Biochemist: The target is a bacterial thiamine-binding protein domain-containing protein, perhaps just one domain of it.

Target sequence: MVLLEFAMNPPDRGDGLSAYVARILDVIDRSGITYRLTPMGTILEGSFDEVMQVVGDCFRALEPDCERIGMNLKMDYRAGTASRLHSKVDAVQRHLGRKVQT

Starting minibinder: SRERLKRQFRELREAVLDFLDAGKSPAVLVAFMRFVLGMLGLYSEKTEEMVEELEEALEEFEEDKDGDREALREVIDEYFDEIEAYLFGDEDD

The two are predicted to dock like this:
Amino acid sequence: MVLLEFAMNPPDRGDGLSAYVARILDVIDRSGITYRLTPMGTILEGSFDEVMQVVGDCFRALEPDCERIGMNLKMDYRAGTASRLHSKVDAVQRHLGRKVQT
Amino acid sequence: SRERLKRQFRELREAVLDFLDAGKSPAVLVAFMRFVLGMLGLYSEKTEEMVEELEEALEEFEEDKDGDREALREVIDEYFDEIEAYLFGDEDD
Repeated sequence: MVLLEFAMNPPDRGDGLSAYVARILDVIDRSGITYRLTPMGTILEGSFDEVMQVVGDCFRALEPDCERIGMNLKMDYRAGTASRLHSKVDAVQRHLGRKVQT
Repeated sequence: SRERLKRQFRELREAVLDFLDAGKSPAVLVAFMRFVLGMLGLYSEKTEEMVEELEEALEEFEEDKDGDREALREVIDEYFDEIEAYLFGDEDD
């Protein structure tokens, strides 16, 4: 399984920055990949090919409308299929029937 | 500039509401909001606290109201008004 943290930073976007970022998130969300958005970037979890396919789709969603696209990638690979991104809180919440934040 | 940043923040509100109308979950809306605030340089401990309050409000509302989208829209608008006032409201120039 791969964890990939990536950020696409179209430099110097004026009006429409939120629309461009929304396009990226929509691609990620519709892909069905396990993901988490953070203020520092997007974390994807999957096989190498799955993760890189989603990154490529994000790039292609922006490429027609952008003269320049900056991207930072940080990848951490570990053998096996165990998920590392899922929160243990979700399992506790299911058993308690309500969201618990402590 | 400050005026450009205000415009970009208002565009963020519109994009969040568009995602709500498209059927995205509150978790997705809030994650998107955090991401764009970071890109705009508006992410801080204070704005994160306000976003966490919005997240909790949206989650509680869904539990009690079965996810009425118009009511969620109103909650989102209210919190955006508060965050905008915090970020820009002390200066009217």

Where is the site?

Structural biologist: It spans the target's helical residues L17, S18, V21, A22, L25 and D29, strand residues including L37 and G41, and loop residues such as P39. The binder meets it mainly with its first two helices. These structures and all effects on binding come from a prediction model, so they are presumably sensible guesses, but none is measured.

Biochemist: What do the binder substitutions Q8E, A22R, A27E and M39Q do?

Structural biologist: Q8 hydrogen-bonds to the target's G14 backbone, M39 packs against target P10, L17 and V21, and neither alanine makes steady contact. The set gives a predicted gain and becomes the best design so far. E8 bonds to the target's L17 backbone, despite nearby D15's like charge, and R22 forms a salt bridge with target D26. E27 has no steady partner, and Q39 only grazes the surface. The new polar contacts may outweigh the lost packing.

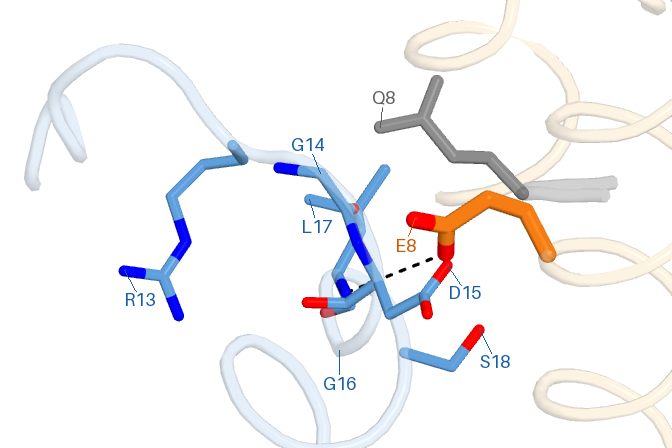
Q8E near target G14, D15 and L17, with the old side chain gray, the new one orange and target residues blue. These views use one predicted model apiece and draw its polar contacts as dashes; the text follows the consensus of the predictions, so the two can differ.

Biochemist: Building on that, what about F19N with F32Y?

Structural biologist: F19 rests on target A22 and L25, and F32 covers both plus S18 and V21. The predicted loss is large, with no reliable pose. Both substitutions bring polar groups to a mostly hydrophobic patch, which probably makes burial costly.

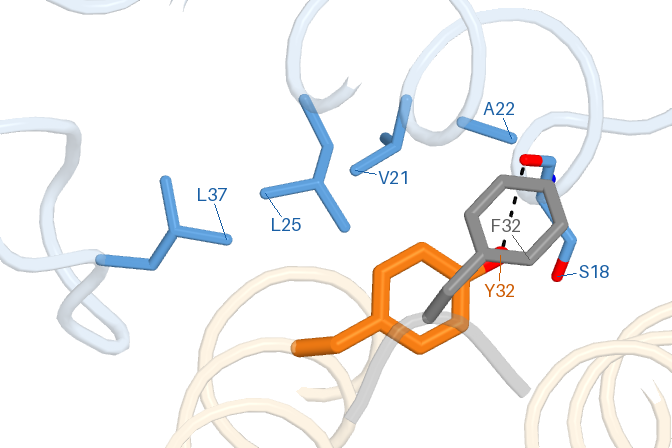
F32Y beside target S18, V21, A22 and L25.

Biochemist: And E8S with E11T?

Structural biologist: E8 bonds to the target's L17 backbone, and E11 to that of G16. The predicted effect is negative. The pose shifts, with T11 against target S18 and S8 hardly reaching the surface. The shorter side chains seem unable to keep those backbone bonds.

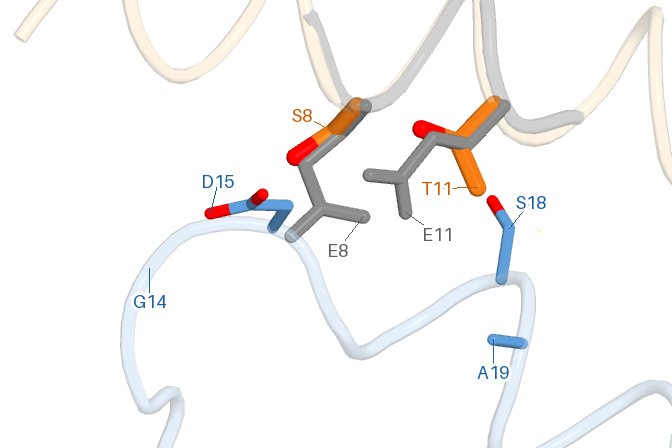
E8S and E11T near target G14, D15 and S18, with the old binder overlaid on the new pose.

Biochemist: How does K24Y with V36A fare?

Structural biologist: K24, in a binder loop, forms salt bridges with target D26 and D29, while V36 sits on target L17 and V21. A large loss is predicted, and the binder has no dependable placement. Removing the charge or shrinking the hydrophobic contact could each be responsible.

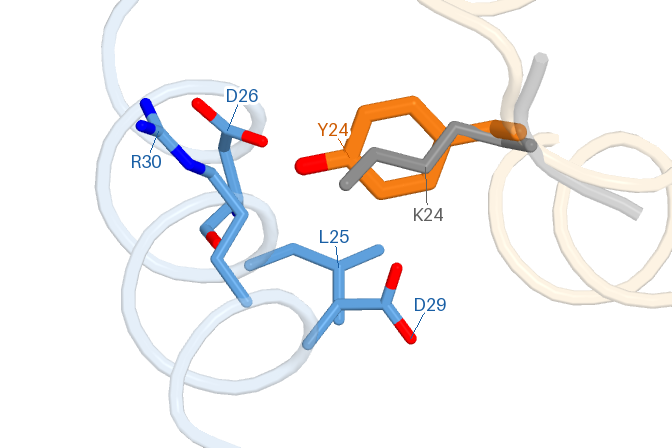
K24Y near target D26 and D29, with the variant overlaid on the earlier pose.

Biochemist: What of R22K with F35L?

Structural biologist: R22 pairs with target D26, and F35 lies against target V21, L37 and P39. Predicted binding is essentially unchanged, so neither is kept. K22 loses the salt bridge, L35 meets target V21, T38 and G41, and binder R34 and Y43 settle on target P39. Gains and losses may cancel.

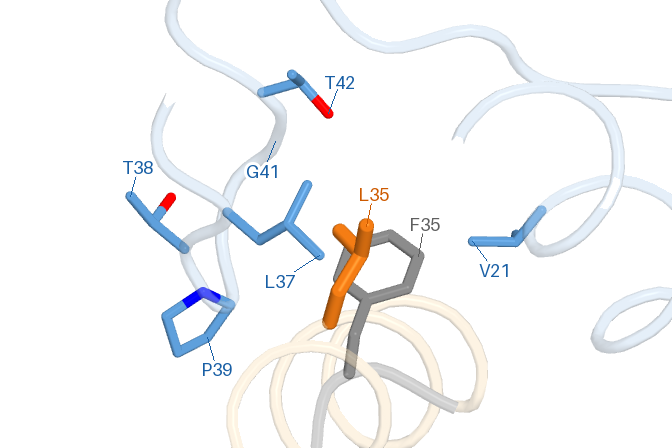
F35L among target V21, L37, T38, P39 and G41.

Biochemist: Suppose the pair is E8K and K24P?

Structural biologist: E8 holds the target's L17 backbone, and K24 pairs with its D26 and D29. The predicted effect is strongly negative, leaving no trustworthy pose. Lysine cannot accept a hydrogen bond as glutamate can, and proline removes a charge while constraining the loop. Either might matter.

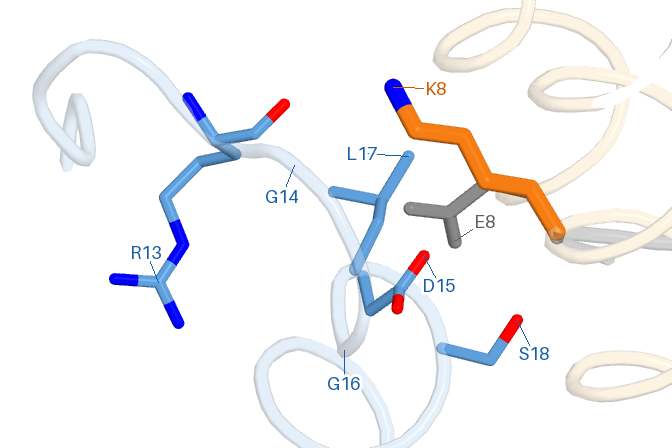
E8K near target D15 and L17, with the variant overlaid on the earlier pose.

Biochemist: And F35L alongside A31G?

Structural biologist: A31 just brushes target L37, and F35 contacts target V21, L37 and P39. This brings a predicted gain, making it the best design so far. G31 still brushes L37, L35 packs against target V21 and G41, and binder R34 and Y43 reach target P39. Smaller side chains may let the second helix seat better. F35L was neutral with R22K, so its companion appears to matter.

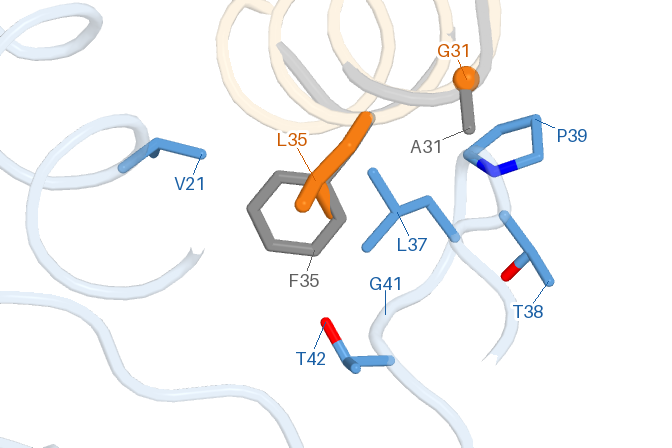
F35L and A31G near target V21, L37 and G41, with the old binder overlaid on the new pose.

Biochemist: From there, what do V36S and E63Y do?

Structural biologist: V36 packs against target V21, while E63, in the third helix, has no steady contact. The result is a large predicted loss. S36 scarcely reaches V21, and Y63 finds no partner. Alongside the V36A design, this suggests that position 36 needs hydrophobic bulk, though neither design isolates it.

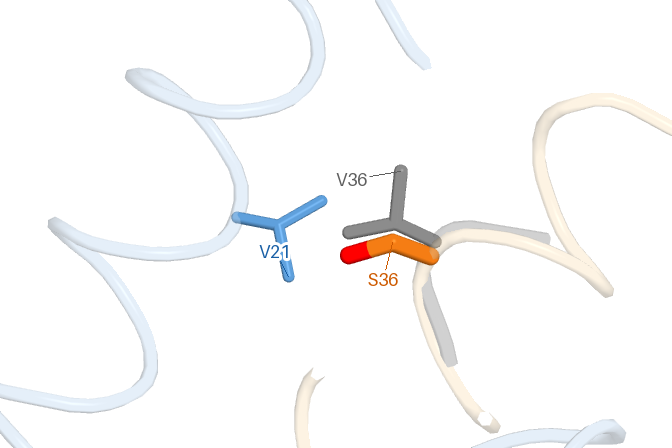
V36S beside target V21, with the old binder overlaid on the new pose.

Biochemist: What about E8M with V28A?

Structural biologist: E8 has its bond to the target's L17 backbone, and V28 lightly touches target L25, Y35 and L37. A loss is predicted. M8 leans on target G14, and A28 no longer reaches L25. Methionine's packing is probably a poor exchange for a hydrogen bond.

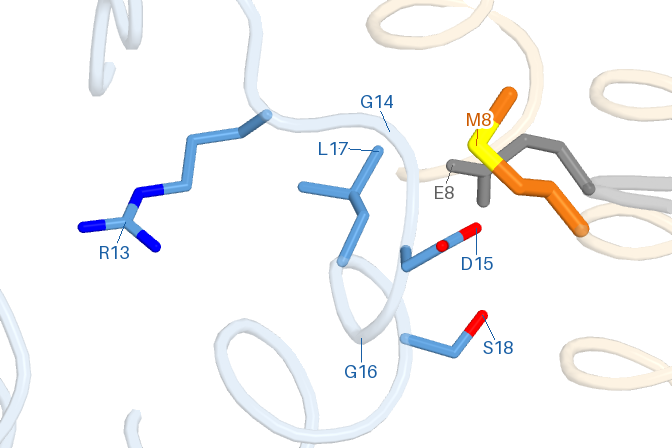
E8M beside target G14, D15 and L17.

Biochemist: And L12F, L40Y, E59D and E62G together?

Structural biologist: L12 makes a backbone hydrogen bond with target S18, L40 rests on target L17, and neither glutamate has steady contact. The predicted loss is large. Y40 keeps L17 and bonds to S18, but F12 only skims S18, and binder E8 loses its backbone bond. D59 and G62 stay clear of the target. The aromatic rings may crowd this end, and glycine could weaken the third helix.

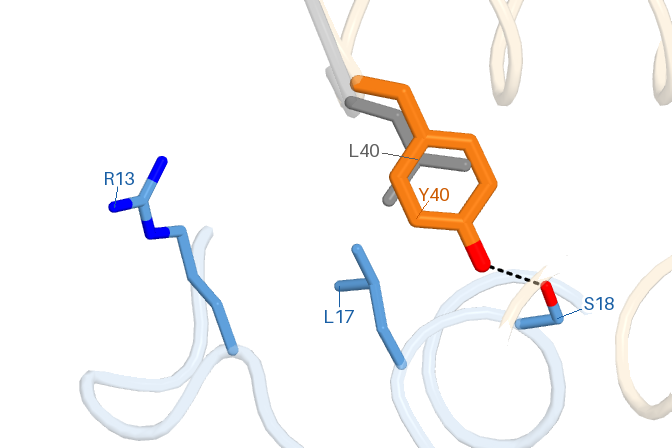
L40Y near target R13, L17 and S18.

Biochemist: How about F19L with V28T?

Structural biologist: F19 covers target A22 and L25, and V28 grazes target L25, Y35 and L37. The predicted effect is positive, and this is now the best design so far. L19 keeps L25, and T28 grazes the same residues as valine. Binder L35 adds packing on target L37, as do binder V36 and Q39 on target L17. A smaller hydrophobic residue at 19 may permit a closer fit, though T28 could contribute.

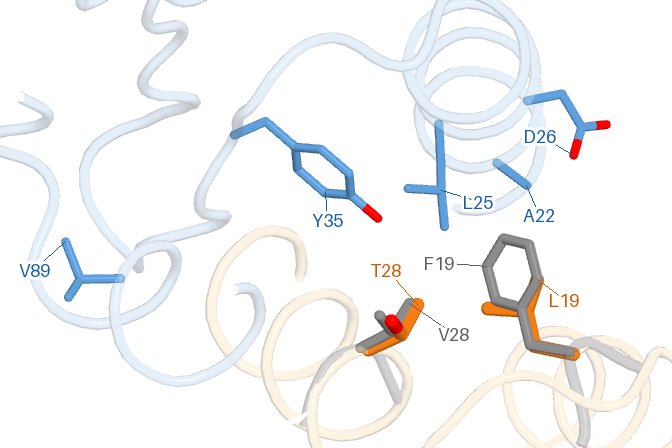
V28T and F19L near target A22, L25 and Y35.

Biochemist: On that background, what of E8M, L19E, E27Q and G38S?

Structural biologist: E8 bonds to the target's L17 backbone and L19 packs on its L25, while E27 and G38 brush target S87 and P39, respectively. Together they give a predicted loss. Q27 bonds to target R36 and S38 to the target's P39 backbone, but M8 merely packs on target G14, and binder L12 loses its bond to target S18. E19 also puts a charge against L25. Those costs probably outweigh the new bonds.

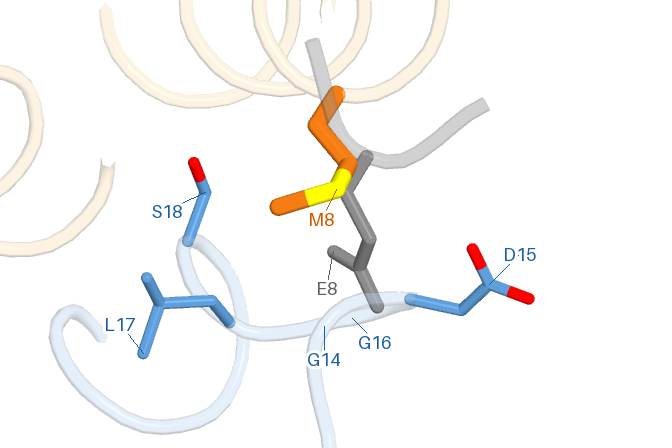
E8M near target G14, G16 and L17.

Biochemist: And R7Y, E11Q, F32A and L35I?

Structural biologist: R7 has no steady partner, and E11 skims target G16, L17 and S18. F32 packs on target S18, V21 and A22, and L35 on target V21, L37 and G41. The predicted effect is strongly negative. Y7 meets target D15, Q11 grazes S18, and I35 trades G41 for target L25. A32 makes only faint contact, and binder E8 loses its backbone bond. I suspect most the hollow left by removing the F32 ring.

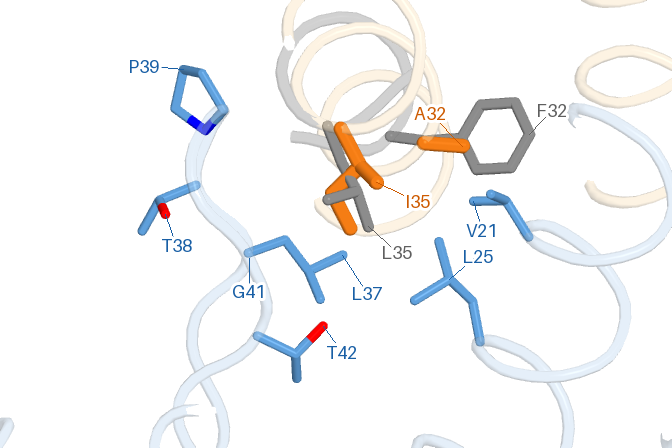
L35I and F32A near target V21, L25, L37 and G41.

Biochemist: What happens with A15L and L35F?

Structural biologist: A15 lightly touches target S18, and L35 sits against target V21, L37 and G41. A large predicted loss follows. L15 presses on target S18 and A19, binder L12 loses its bond to S18, and F35 trades L37 for target T38. Earlier designs accommodated F35, so crowding at 15 is plausible, though the ring may also suit this background less well.

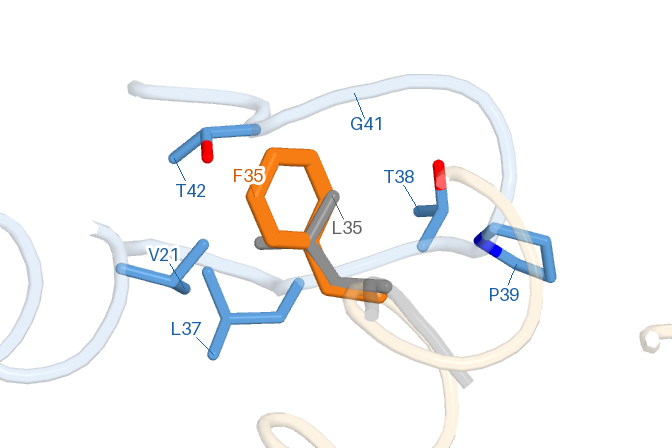
L35F among target V21, L37, T38 and G41.

Biochemist: And E3R with G38N?

Structural biologist: E3 has no steady contact, and G38 grazes target P39. The pair yields a predicted loss. R3 finds no partner. N38 packs on P39 and bonds to its backbone, but binder L35 loses target L37. Both serine and asparagine at 38 accompany lost contacts elsewhere, so a side chain here may nudge the helix out of place.

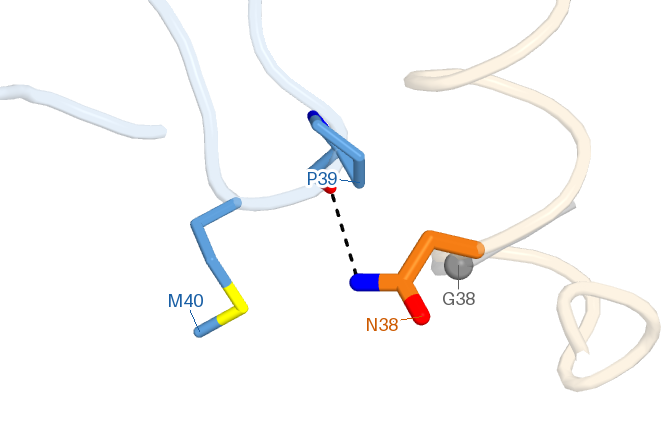
G38N beside target P39 and M40.

Biochemist: What about I83M with D92N?

Structural biologist: Neither I83, in the fourth helix, nor D92, in the tail, contacts the target steadily. The predicted effect is neutral, and they are not kept. The replacements also stay off the interface, which likely explains it.

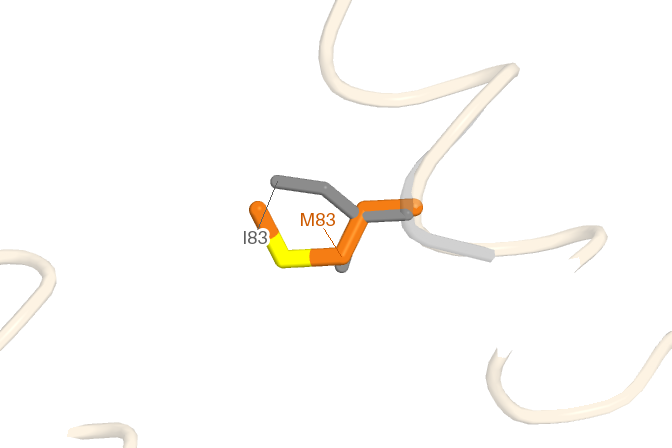
I83M, with the old binder overlaid on the new pose and no target residue close enough to draw.

Biochemist: And K24F with E91D?

Structural biologist: K24 forms a salt bridge with target D29, and E91 has no steady partner. Predicted binding stays about level, so the best design so far stands. F24 packs against target L25 and D29, while D91 remains away. Packing apparently can replace the salt bridge, which points further toward V36A in the earlier K24Y design.

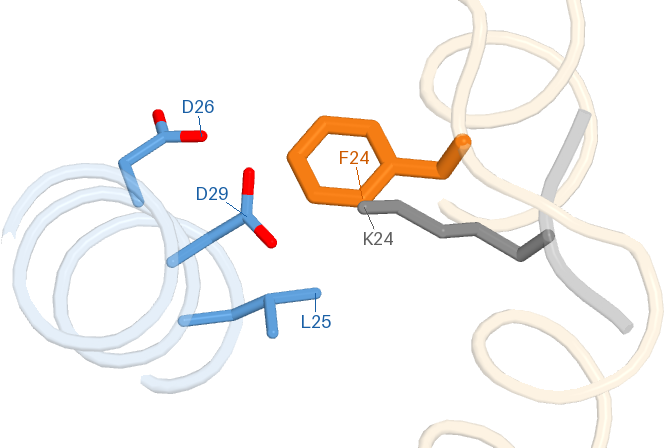
K24F beside target L25, D26 and D29.

Biochemist: What do G31I, F32R, L35S and Y43G do?

Structural biologist: G31 brushes target L37, F32 and L35 flank target V21, and Y43 rests on target P39. The predicted loss is large, and no convincing pose emerges. Adding bulk at 31, charging 32 and stripping packing from 35 and 43 probably dismantles the hydrophobic face.

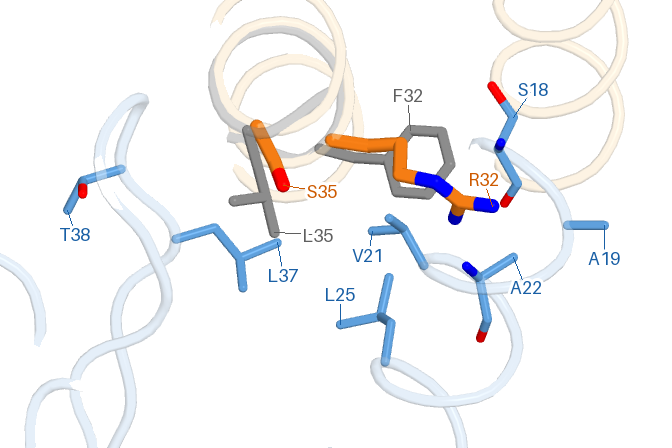
F32R and L35S near target V21, A22 and L37, with the variant overlaid on the earlier pose.

Biochemist: Which design is best overall?

Structural biologist: The one carrying Q8E, F19L, A22R, A27E, V28T, A31G, F35L and M39Q. It shows a large predicted gain over the start, with a confidently modelled interface.

Final sequence: SRERLKREFRELREAVLDLLDRGKSPETLVGFMRLVLGQLGLYSEKTEEMVEELEEALEEFEEDKDGDREALREVIDEYFDEIEAYLFGDEDD

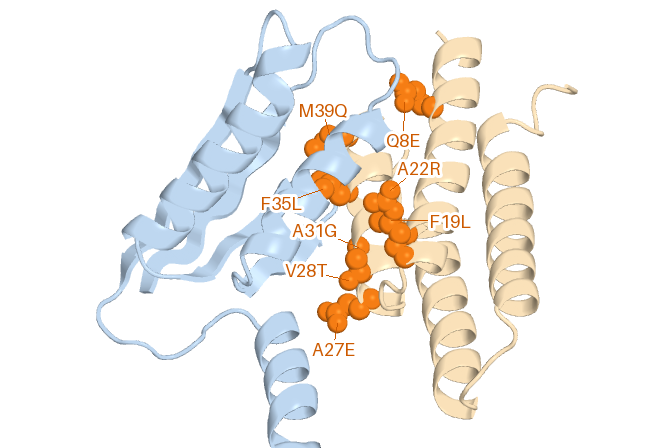
The final complex, with the target pale blue, the binder pale orange and side chains that differ from the start as orange spheres.

Biochemist: So what does this target want from a binder?

Structural biologist: The predictions favor a snug hydrophobic face over target L17, V21, L25 and L37. On the binder, that means phenylalanine at 32, leucine at 19, 35 and 40, and valine at 36, with R34 and Y43 against target P39. They also favor a hydrogen-bond acceptor such as glutamate at 8, reaching the target's L17 backbone, and preserving binder L12's backbone bond with target S18. Binder position 24 accepts lysine or phenylalanine beside target D29.

Since the substitutions came in groups, individual preferences remain inferences. The predictions lean toward small residues at binder positions 15, 31 and 38, and against shrinking 32 or 36, putting polar groups at 19, 32 or 36, or adding a hydrogen bond at the expense of the surrounding fit.